Q: What surface of the target does the binder cover?

A: The binder, a nanobody, covers a mostly helical patch on a DUF6678 family protein from Dickeya. All the structures here are computer models, and each binding outcome is a prediction drawn from them.

Q: These are the starting sequences.

Target: MNNTKWNEIRQVMVNMPSPPLWKTTALNGYESAPDGEWFYHFNEGGYSDIQYLDVLTNSPEQHAVIGKILSAIHLPGVETPTGYRIFGYADSASSISYL

Nanobody: EVQLVESGGGLVQAGGSLGLSCSASGLTSSILIMGWYRQAPGKQREFVARIFGNGYTRYADTVKGRFTISRDNAKNTVYLQMNSLKPEDTAVYYCSSLLFNGDLYWGQGTLVTVSS

Here is the predicted structure of the unmutated complex.
């Protein structure tokens, strides 16, 4: 996923009054701690090492709203029990899921 | 009842300019994103430009540098200034509004025809 799409996700969350938490898993397997800061923290160090982003929703209402918004900007990802997973890189070129 | 109304479409010669506007009324919450999409005959609707409440903008590669999106938050109105128009810009242009509650609304469309 290119930097423009990562910046769109960031702008979505920065504009929200109560954004969800996020965490990333790097290409080397390193997992960040859950974080609520999308403006400075999410942008730090660039996006090139992100294997996937987990958007962690904390209520059924937030889950529904976030799903609609992420679908509207057409991101590669899947719904999870705790929120949404947005792919930085496709492990299989033959199958890419979109929200 | 939410309504989006586009205006400004018409016939223009290649190399010309045209300005579109779209006003939203009947909203149940604030608008997160306003945008423009277009659909040429026999083709899928494609993204043109979008603007966030804080002024961040994104453009399709095919229009970047020629089109400018802007927004008046007080009037819930989005504008699209189209310069250096080409025949391939011919399409029905639709405005969109994505609200903070996740609801997505579309206008009726306005036809832009660019003649060579």
């Amino acid at each position: 996923m290119n930097n423009t799409k990562w910046n769109e996700i960031r702008q979505v969350m920065v504009n929200m009054p109560s954004p969800p938490l996020w965490k990333t898993t790097a290409l080397n397997g390193y997992e960040s701690a859950p974080d609520g800061e999308w403006f400075y923290h999410f942008n730090e160090g660039g996006y090139s090492d992100i294997q996937y982003l987990d958007v962690l929703t904390n209520s059924p209402e937030q889950h529904a709203v976030i799903g609609k918004i992420l679908s509207a900007i057409h991101l590669p990802g899947v719904e999870t029990p705790t929120g949404y997973r947005i792919f930085g890189y496709a492990d299989s070129a033959s199958s890419i899921s979109y929200l | 009842e939410v309504q989006l109304v586009e205006s400004g479409g018409g016939l223009v010669q290649a190399g010309g300019s045209l300005g579109l506007s779209c006003s939203a009324s009947g909203l149940t919450s604030s608008i997160l994103i306003m945008g423009w999409y277009r659909q040429a005959p026999g083709k899928q609707r494609e993204f043109v430009a979008r603007i966030f409440g804080n002024g961040y903008t994104r453009y399709a590669d095919t229009v970047k540098g020629r089109f400018t999106i802007s927004r008046d938050n007080a009037k819930n109105t989005v504008y699209l200034q189209m310069n250096s128009l080409k025949p391939e810009d011919t399409a029905v242009y639709y405005c969109s509004s994505l609200l903070f509650n996740g609801d997505l609304y579309w206008g009726q469309g306005t036809l832009v025809t660019v003649s060579s």

Which parts meet?

A: Numbering runs sequentially along each chain, without an antibody scheme. The nanobody's CDR2 lies along the target's first helix, from T4 to N15. CDR3 reaches the following loop, at M16 and P17, and another helix bearing K68, I69 and A72. CDR1 sits between the helices. Every mutation is in the nanobody and is made on the baseline, the best design so far.

Q: What does F100W do in CDR3?

A: It is predicted to impair binding. F100 rests against the target's N15, M16 and P17, while the tryptophan design has no reliable placement. The larger ring may not fit beside that loop.

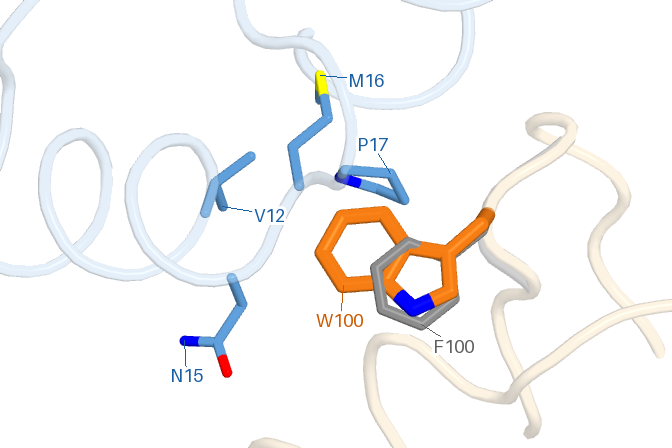
F100W beside target V12, N15, M16 and P17, with the old side chain gray, the new one orange and target residues blue. Dashes in these pictures mark polar contacts in a single prediction; the discussion ignores those that don't recur across predictions.

Q: And L98W, also in CDR3?

A: This is predicted to impair binding severely. L98 meets the target's I69 and A72, a hydrophobic spot suited to leucine. Tryptophan may be too bulky there, though the model is too uncertain to show its contacts.

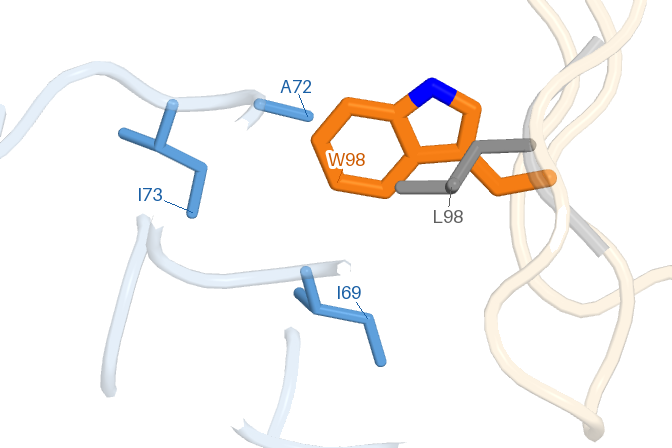
L98W with target I69, A72 and I73.

Q: What about L32I in CDR1?

A: It too is predicted to impair binding greatly. L32 spans the target's N15 and I69, and with isoleucine the complex becomes uncertain. Isoleucine is the same size but branches nearer the backbone, so shape probably matters here.

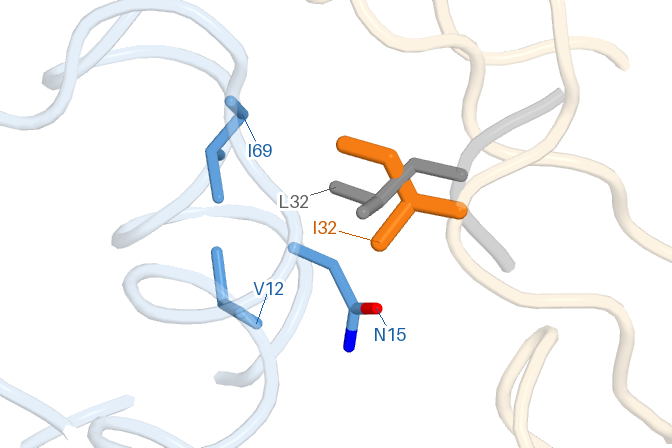
L32I with target V12, N15 and I69.

Q: How do F100V and G102R fare together in CDR3?

A: The pair is predicted to impair binding sharply. Valine shortens the side chain that meets the target's loop, while arginine adds bulk and positive charge where G102 grazes the target's V65, K68 and I69. No dependable pose emerges, and either mutation could be responsible.

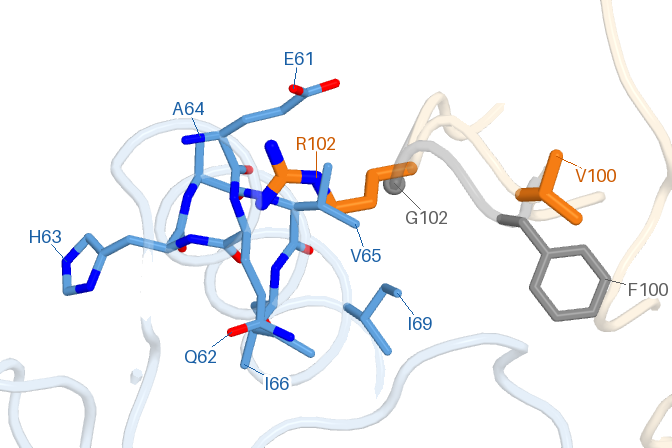
F100V and G102R laid onto the earlier design's pose, with target residues including Q62, V65 and I69.

Q: What happens with G102F?

A: Alone, it is predicted to impair binding heavily. Glycine's light touch on the target's helix gives way to an unresolved complex. There may be no room for a ring, or CDR3 may need glycine's backbone flexibility.

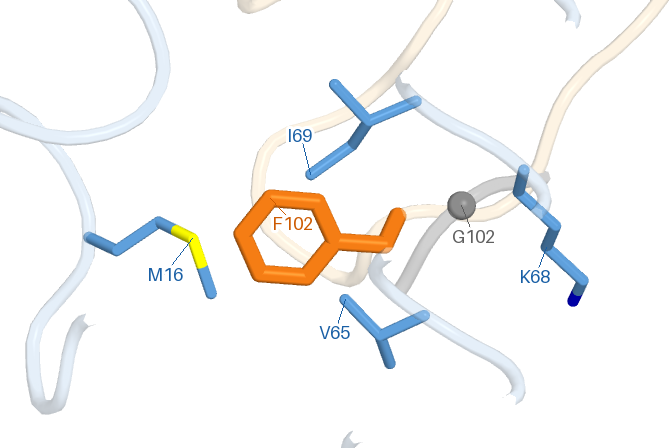
G102F with target M16, V65, K68 and I69.

Q: And G53M in CDR2?

A: This mutation is predicted to improve binding, and it joins the baseline. Methionine only brushes the target's N15, as glycine does, while the nanobody's R50 gains contact with target I73. A small shift in seating may help, but the local contacts don't explain the gain.

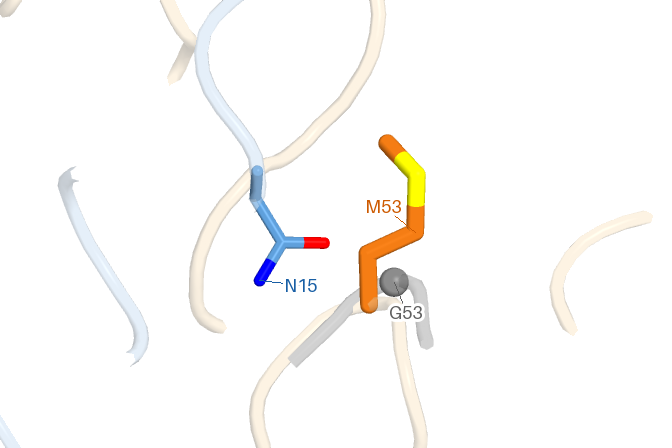
G53M with target N15.

Q: What does R50S do in CDR2?

A: It is predicted to impair binding. R50 forms a salt bridge with the target's E8 and reaches I73, whereas serine makes no lasting contact. The nanobody's R58 also loses contact with target K5, and its L98 with I69. The long, charged arginine seems to steady the wider interface.

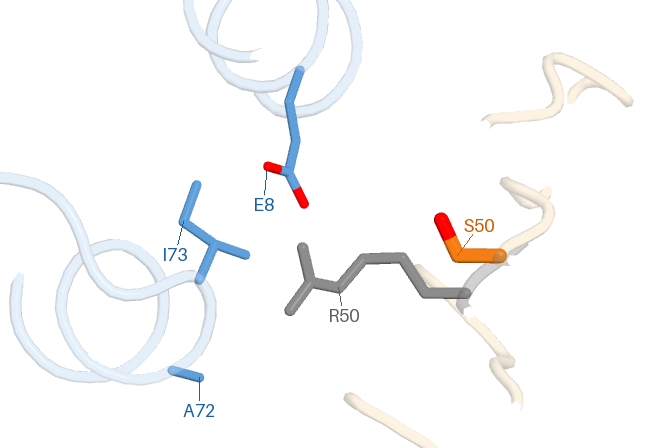
R50S with target E8, A72 and I73.

Q: And nearby, F52N?

A: That is predicted to impair binding markedly. F52 lies across the target's E8, Q11 and V12, and the asparagine design finds no convincing fit. A small polar group probably cannot replace the ring's broad nonpolar face.

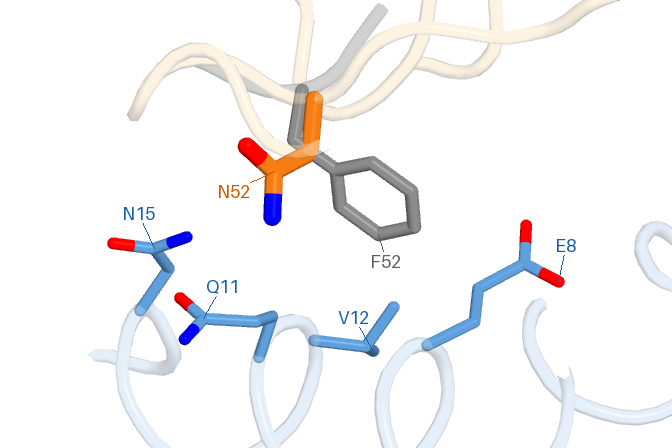
F52N with target E8, Q11, V12 and N15.

Q: What about L98M in CDR3?

A: Methionine is predicted to impair binding severely. Leucine's contacts with target I69 and A72 give way to an uncertain model. Since methionine is hydrophobic and similar in size, this spot appears to need leucine's branched shape.

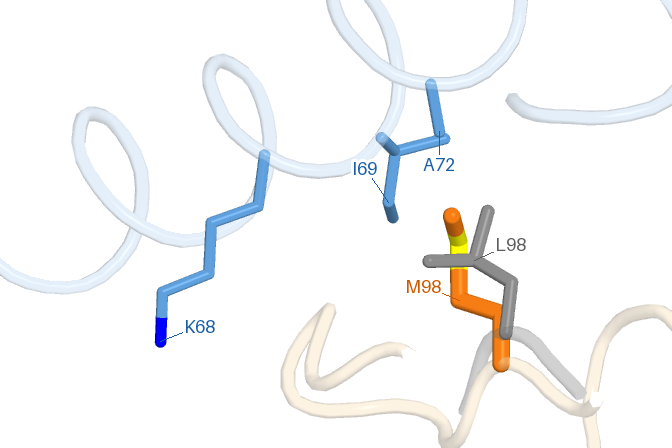
L98M with target K68, I69 and A72.

Q: How does F100L fare?

A: It is predicted to improve binding, so the baseline now carries G53M and F100L. In the preceding baseline, F100 presses only against target N15. Leucine lightly touches N15, M16, V65 and I69. The nanobody's M53 now settles against N15, although R50 loses I73. A smaller side chain may let the neighbouring loops sit better.

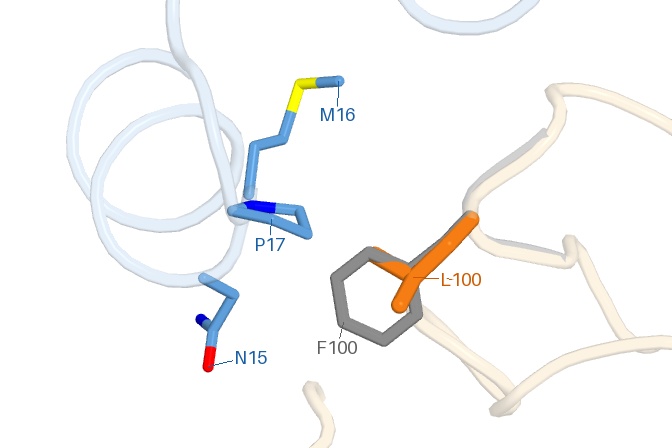
F100L with target N15, M16 and P17.

Q: What comes of N54M in CDR2 with L98F in CDR3?

A: Together they are predicted to impair binding greatly. N54 hydrogen-bonds to target Q11 and touches N15, and methionine lacks its amide. Phenylalanine puts a ring where leucine meets I69 and A72. The complex cannot be placed reliably, which fits the other replacements of L98, but neither mutation is isolated.

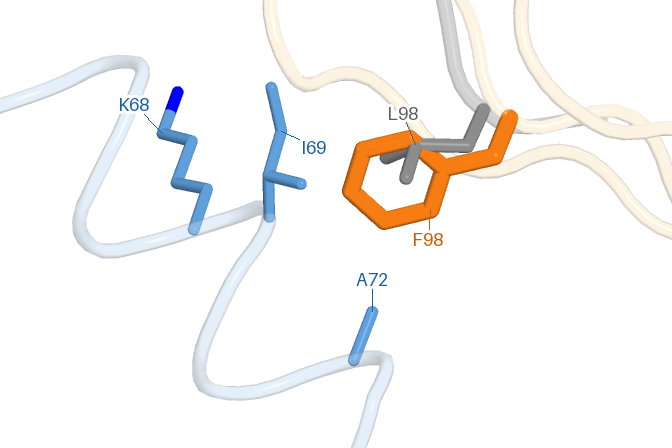
L98F with target K68, I69 and A72.

Q: And Y56W in CDR2?

A: It is predicted to leave binding about the same, and is not kept. Tyrosine touches target N7 and Q11, and the wider tryptophan adds E8. The nanobody's R50 gains close packing against E8 while R58 loses it, so the changes may cancel.

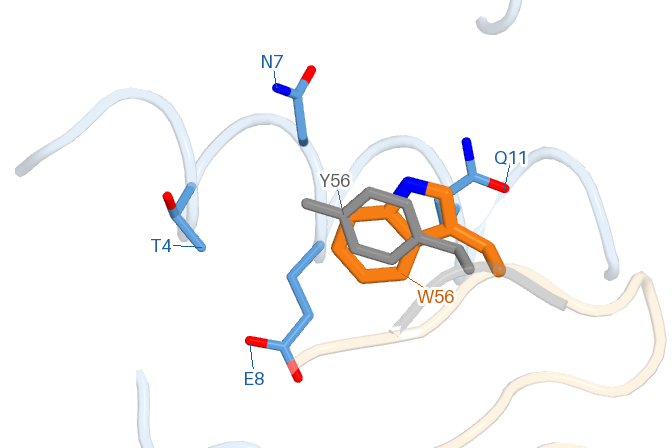
Y56W with target T4, N7, E8 and Q11.

Q: What about F52H with N54H, both in CDR2?

A: This design is predicted to impair binding sharply. It puts a smaller, more polar ring where F52 covers target E8, Q11 and V12, and replaces the amide that bonds to Q11. With no trustworthy pose, the two effects cannot be separated.

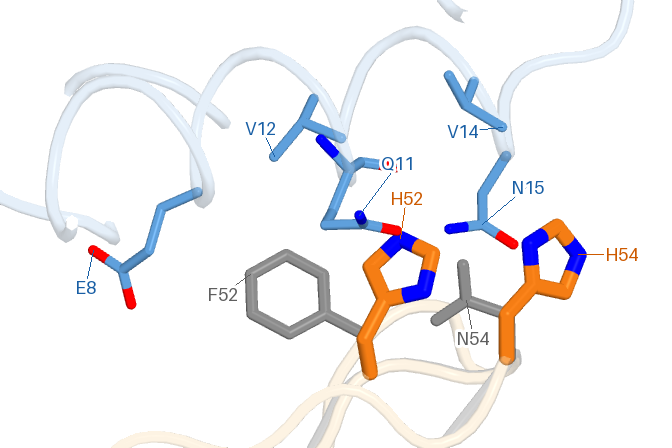
F52H and N54H laid onto the earlier design's pose, with target E8, Q11, V12, V14 and N15.

Q: And G102N in CDR3?

A: It is predicted to impair binding heavily. Glycine skims target V65, K68 and I69, and asparagine leaves the arrangement unclear. Even a modest polar side chain fares like phenylalanine, suggesting a need for glycine's small size or flexibility.

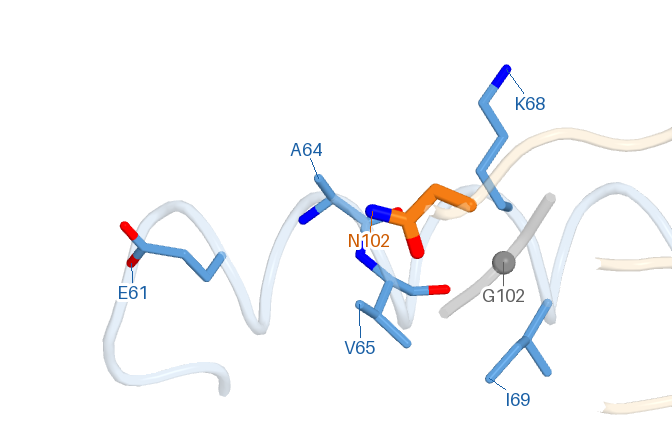
G102N with target E61, A64, V65, K68 and I69.

Q: What do M53G and L100Y do together?

A: They are predicted to impair binding. Restoring glycine loosens the contact with target N15, while tyrosine leans on N15 and M16 more firmly than leucine. The nanobody's R50 also gains packing against E8 and I73, so added contacts are no guarantee. Both positions lose a previously favored residue, and each may contribute.

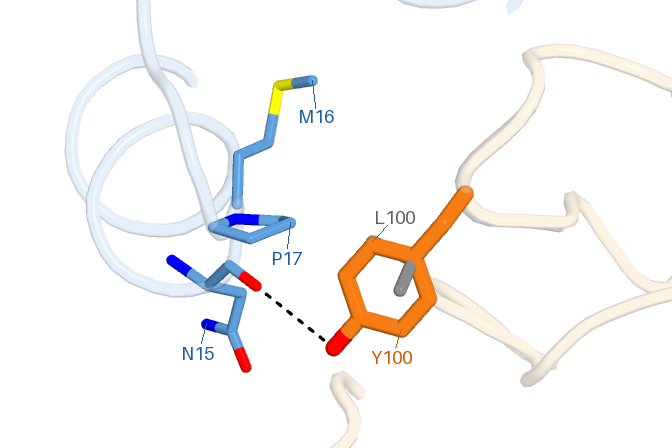
L100Y with target N15, M16 and P17.

Q: And Y56W with R58S, in CDR2?

A: The combination is predicted to improve binding, and both enter the baseline. W56 again adds target E8 to N7 and Q11, and R50 packs closer to E8. R58 touches target T4, K5 and E8 and forms a salt bridge with E8, but its positive charge lies near K5. Serine keeps just a hydrogen bond to E8. Since Y56W alone is neutral, R58S appears to make the difference, at least alongside tryptophan, perhaps by relieving repulsion or crowding.

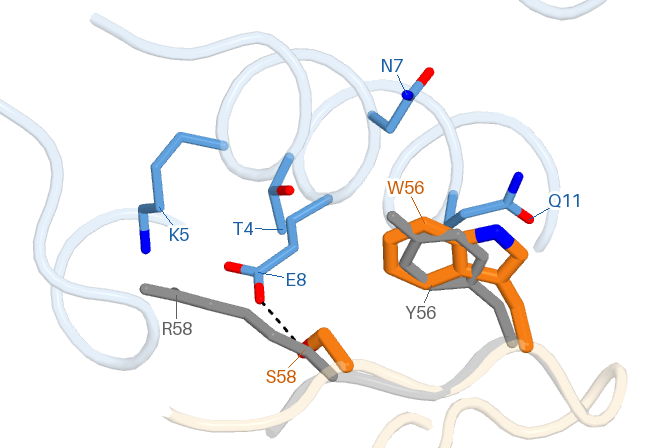
Y56W and R58S with target T4, K5, N7, E8 and Q11.

Q: What does S30E do in CDR1?

A: It is predicted to leave binding essentially unchanged, and the baseline stays. Neither serine nor glutamate makes steady contact with the target, so the new charge probably has no partner.

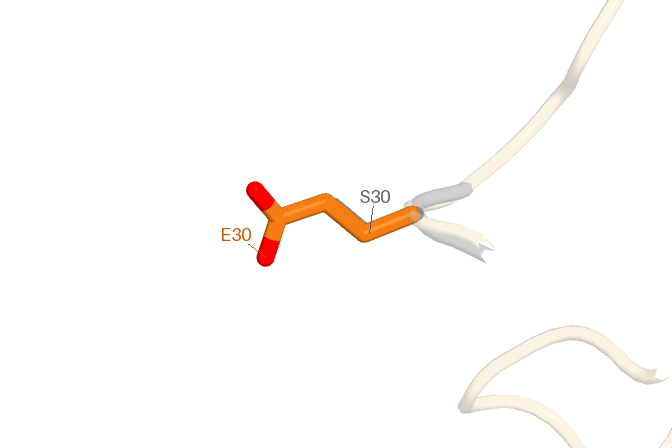
S30E, with no target residue close enough to draw.

Q: And N54D in CDR2?

A: Predicted binding hardly changes, and asparagine stays. The hydrogen bond moves from target Q11 to N15, and packing against N15 remains. One polar contact seems to substitute for the other.

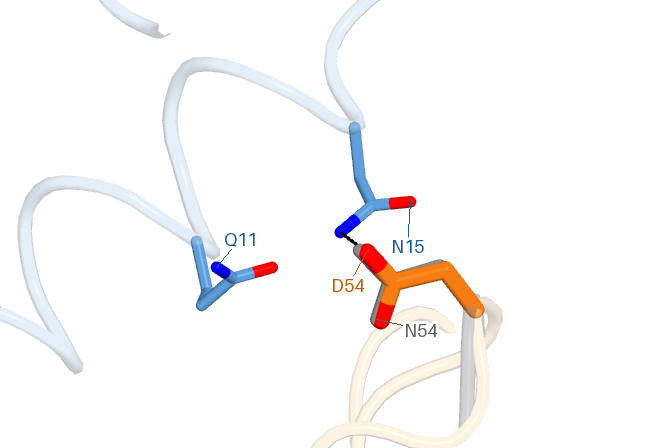
N54D with target Q11 and N15.

Q: Which design is best overall?

A: The one carrying G53M, Y56W, R58S and F100L. It is predicted to improve binding greatly over the start, with moderate confidence in the modelled interface.

Final nanobody: EVQLVESGGGLVQAGGSLGLSCSASGLTSSILIMGWYRQAPGKQREFVARIFMNGWTSYADTVKGRFTISRDNAKNTVYLQMNSLKPEDTAVYYCSSLLLNGDLYWGQGTLVTVSS

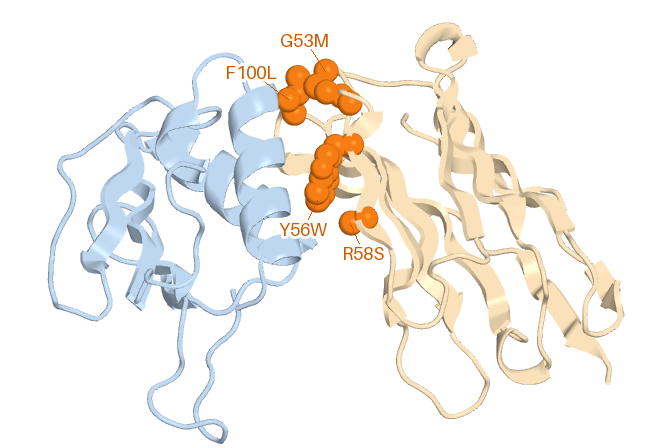
The final complex, with the target pale blue, the nanobody pale orange and side chains that differ from the start as orange spheres.

Q: What does this target want from a binder?

A: The predictions favor closely fitted hydrophobic side chains at the core: the binder's L32 against target V12, N15 and I69, F52 across E8, Q11 and V12, and L98 on I69 and A72. Around them, they favor arginine at 50 for target E8, methionine at 53 beside N15, a small hydrogen-bonding residue at 54, and an aromatic ring at 56, with serine at 58 alongside tryptophan. The binder's D103 keeps a salt bridge to target K68, though no mutation tests it.

In CDR3, they favor leucine over a ring at 100, and glycine at 102. They argue against reshaping L32 or L98, even conservatively, making 52 polar, shortening R50, and probably placing a second arginine near target K5.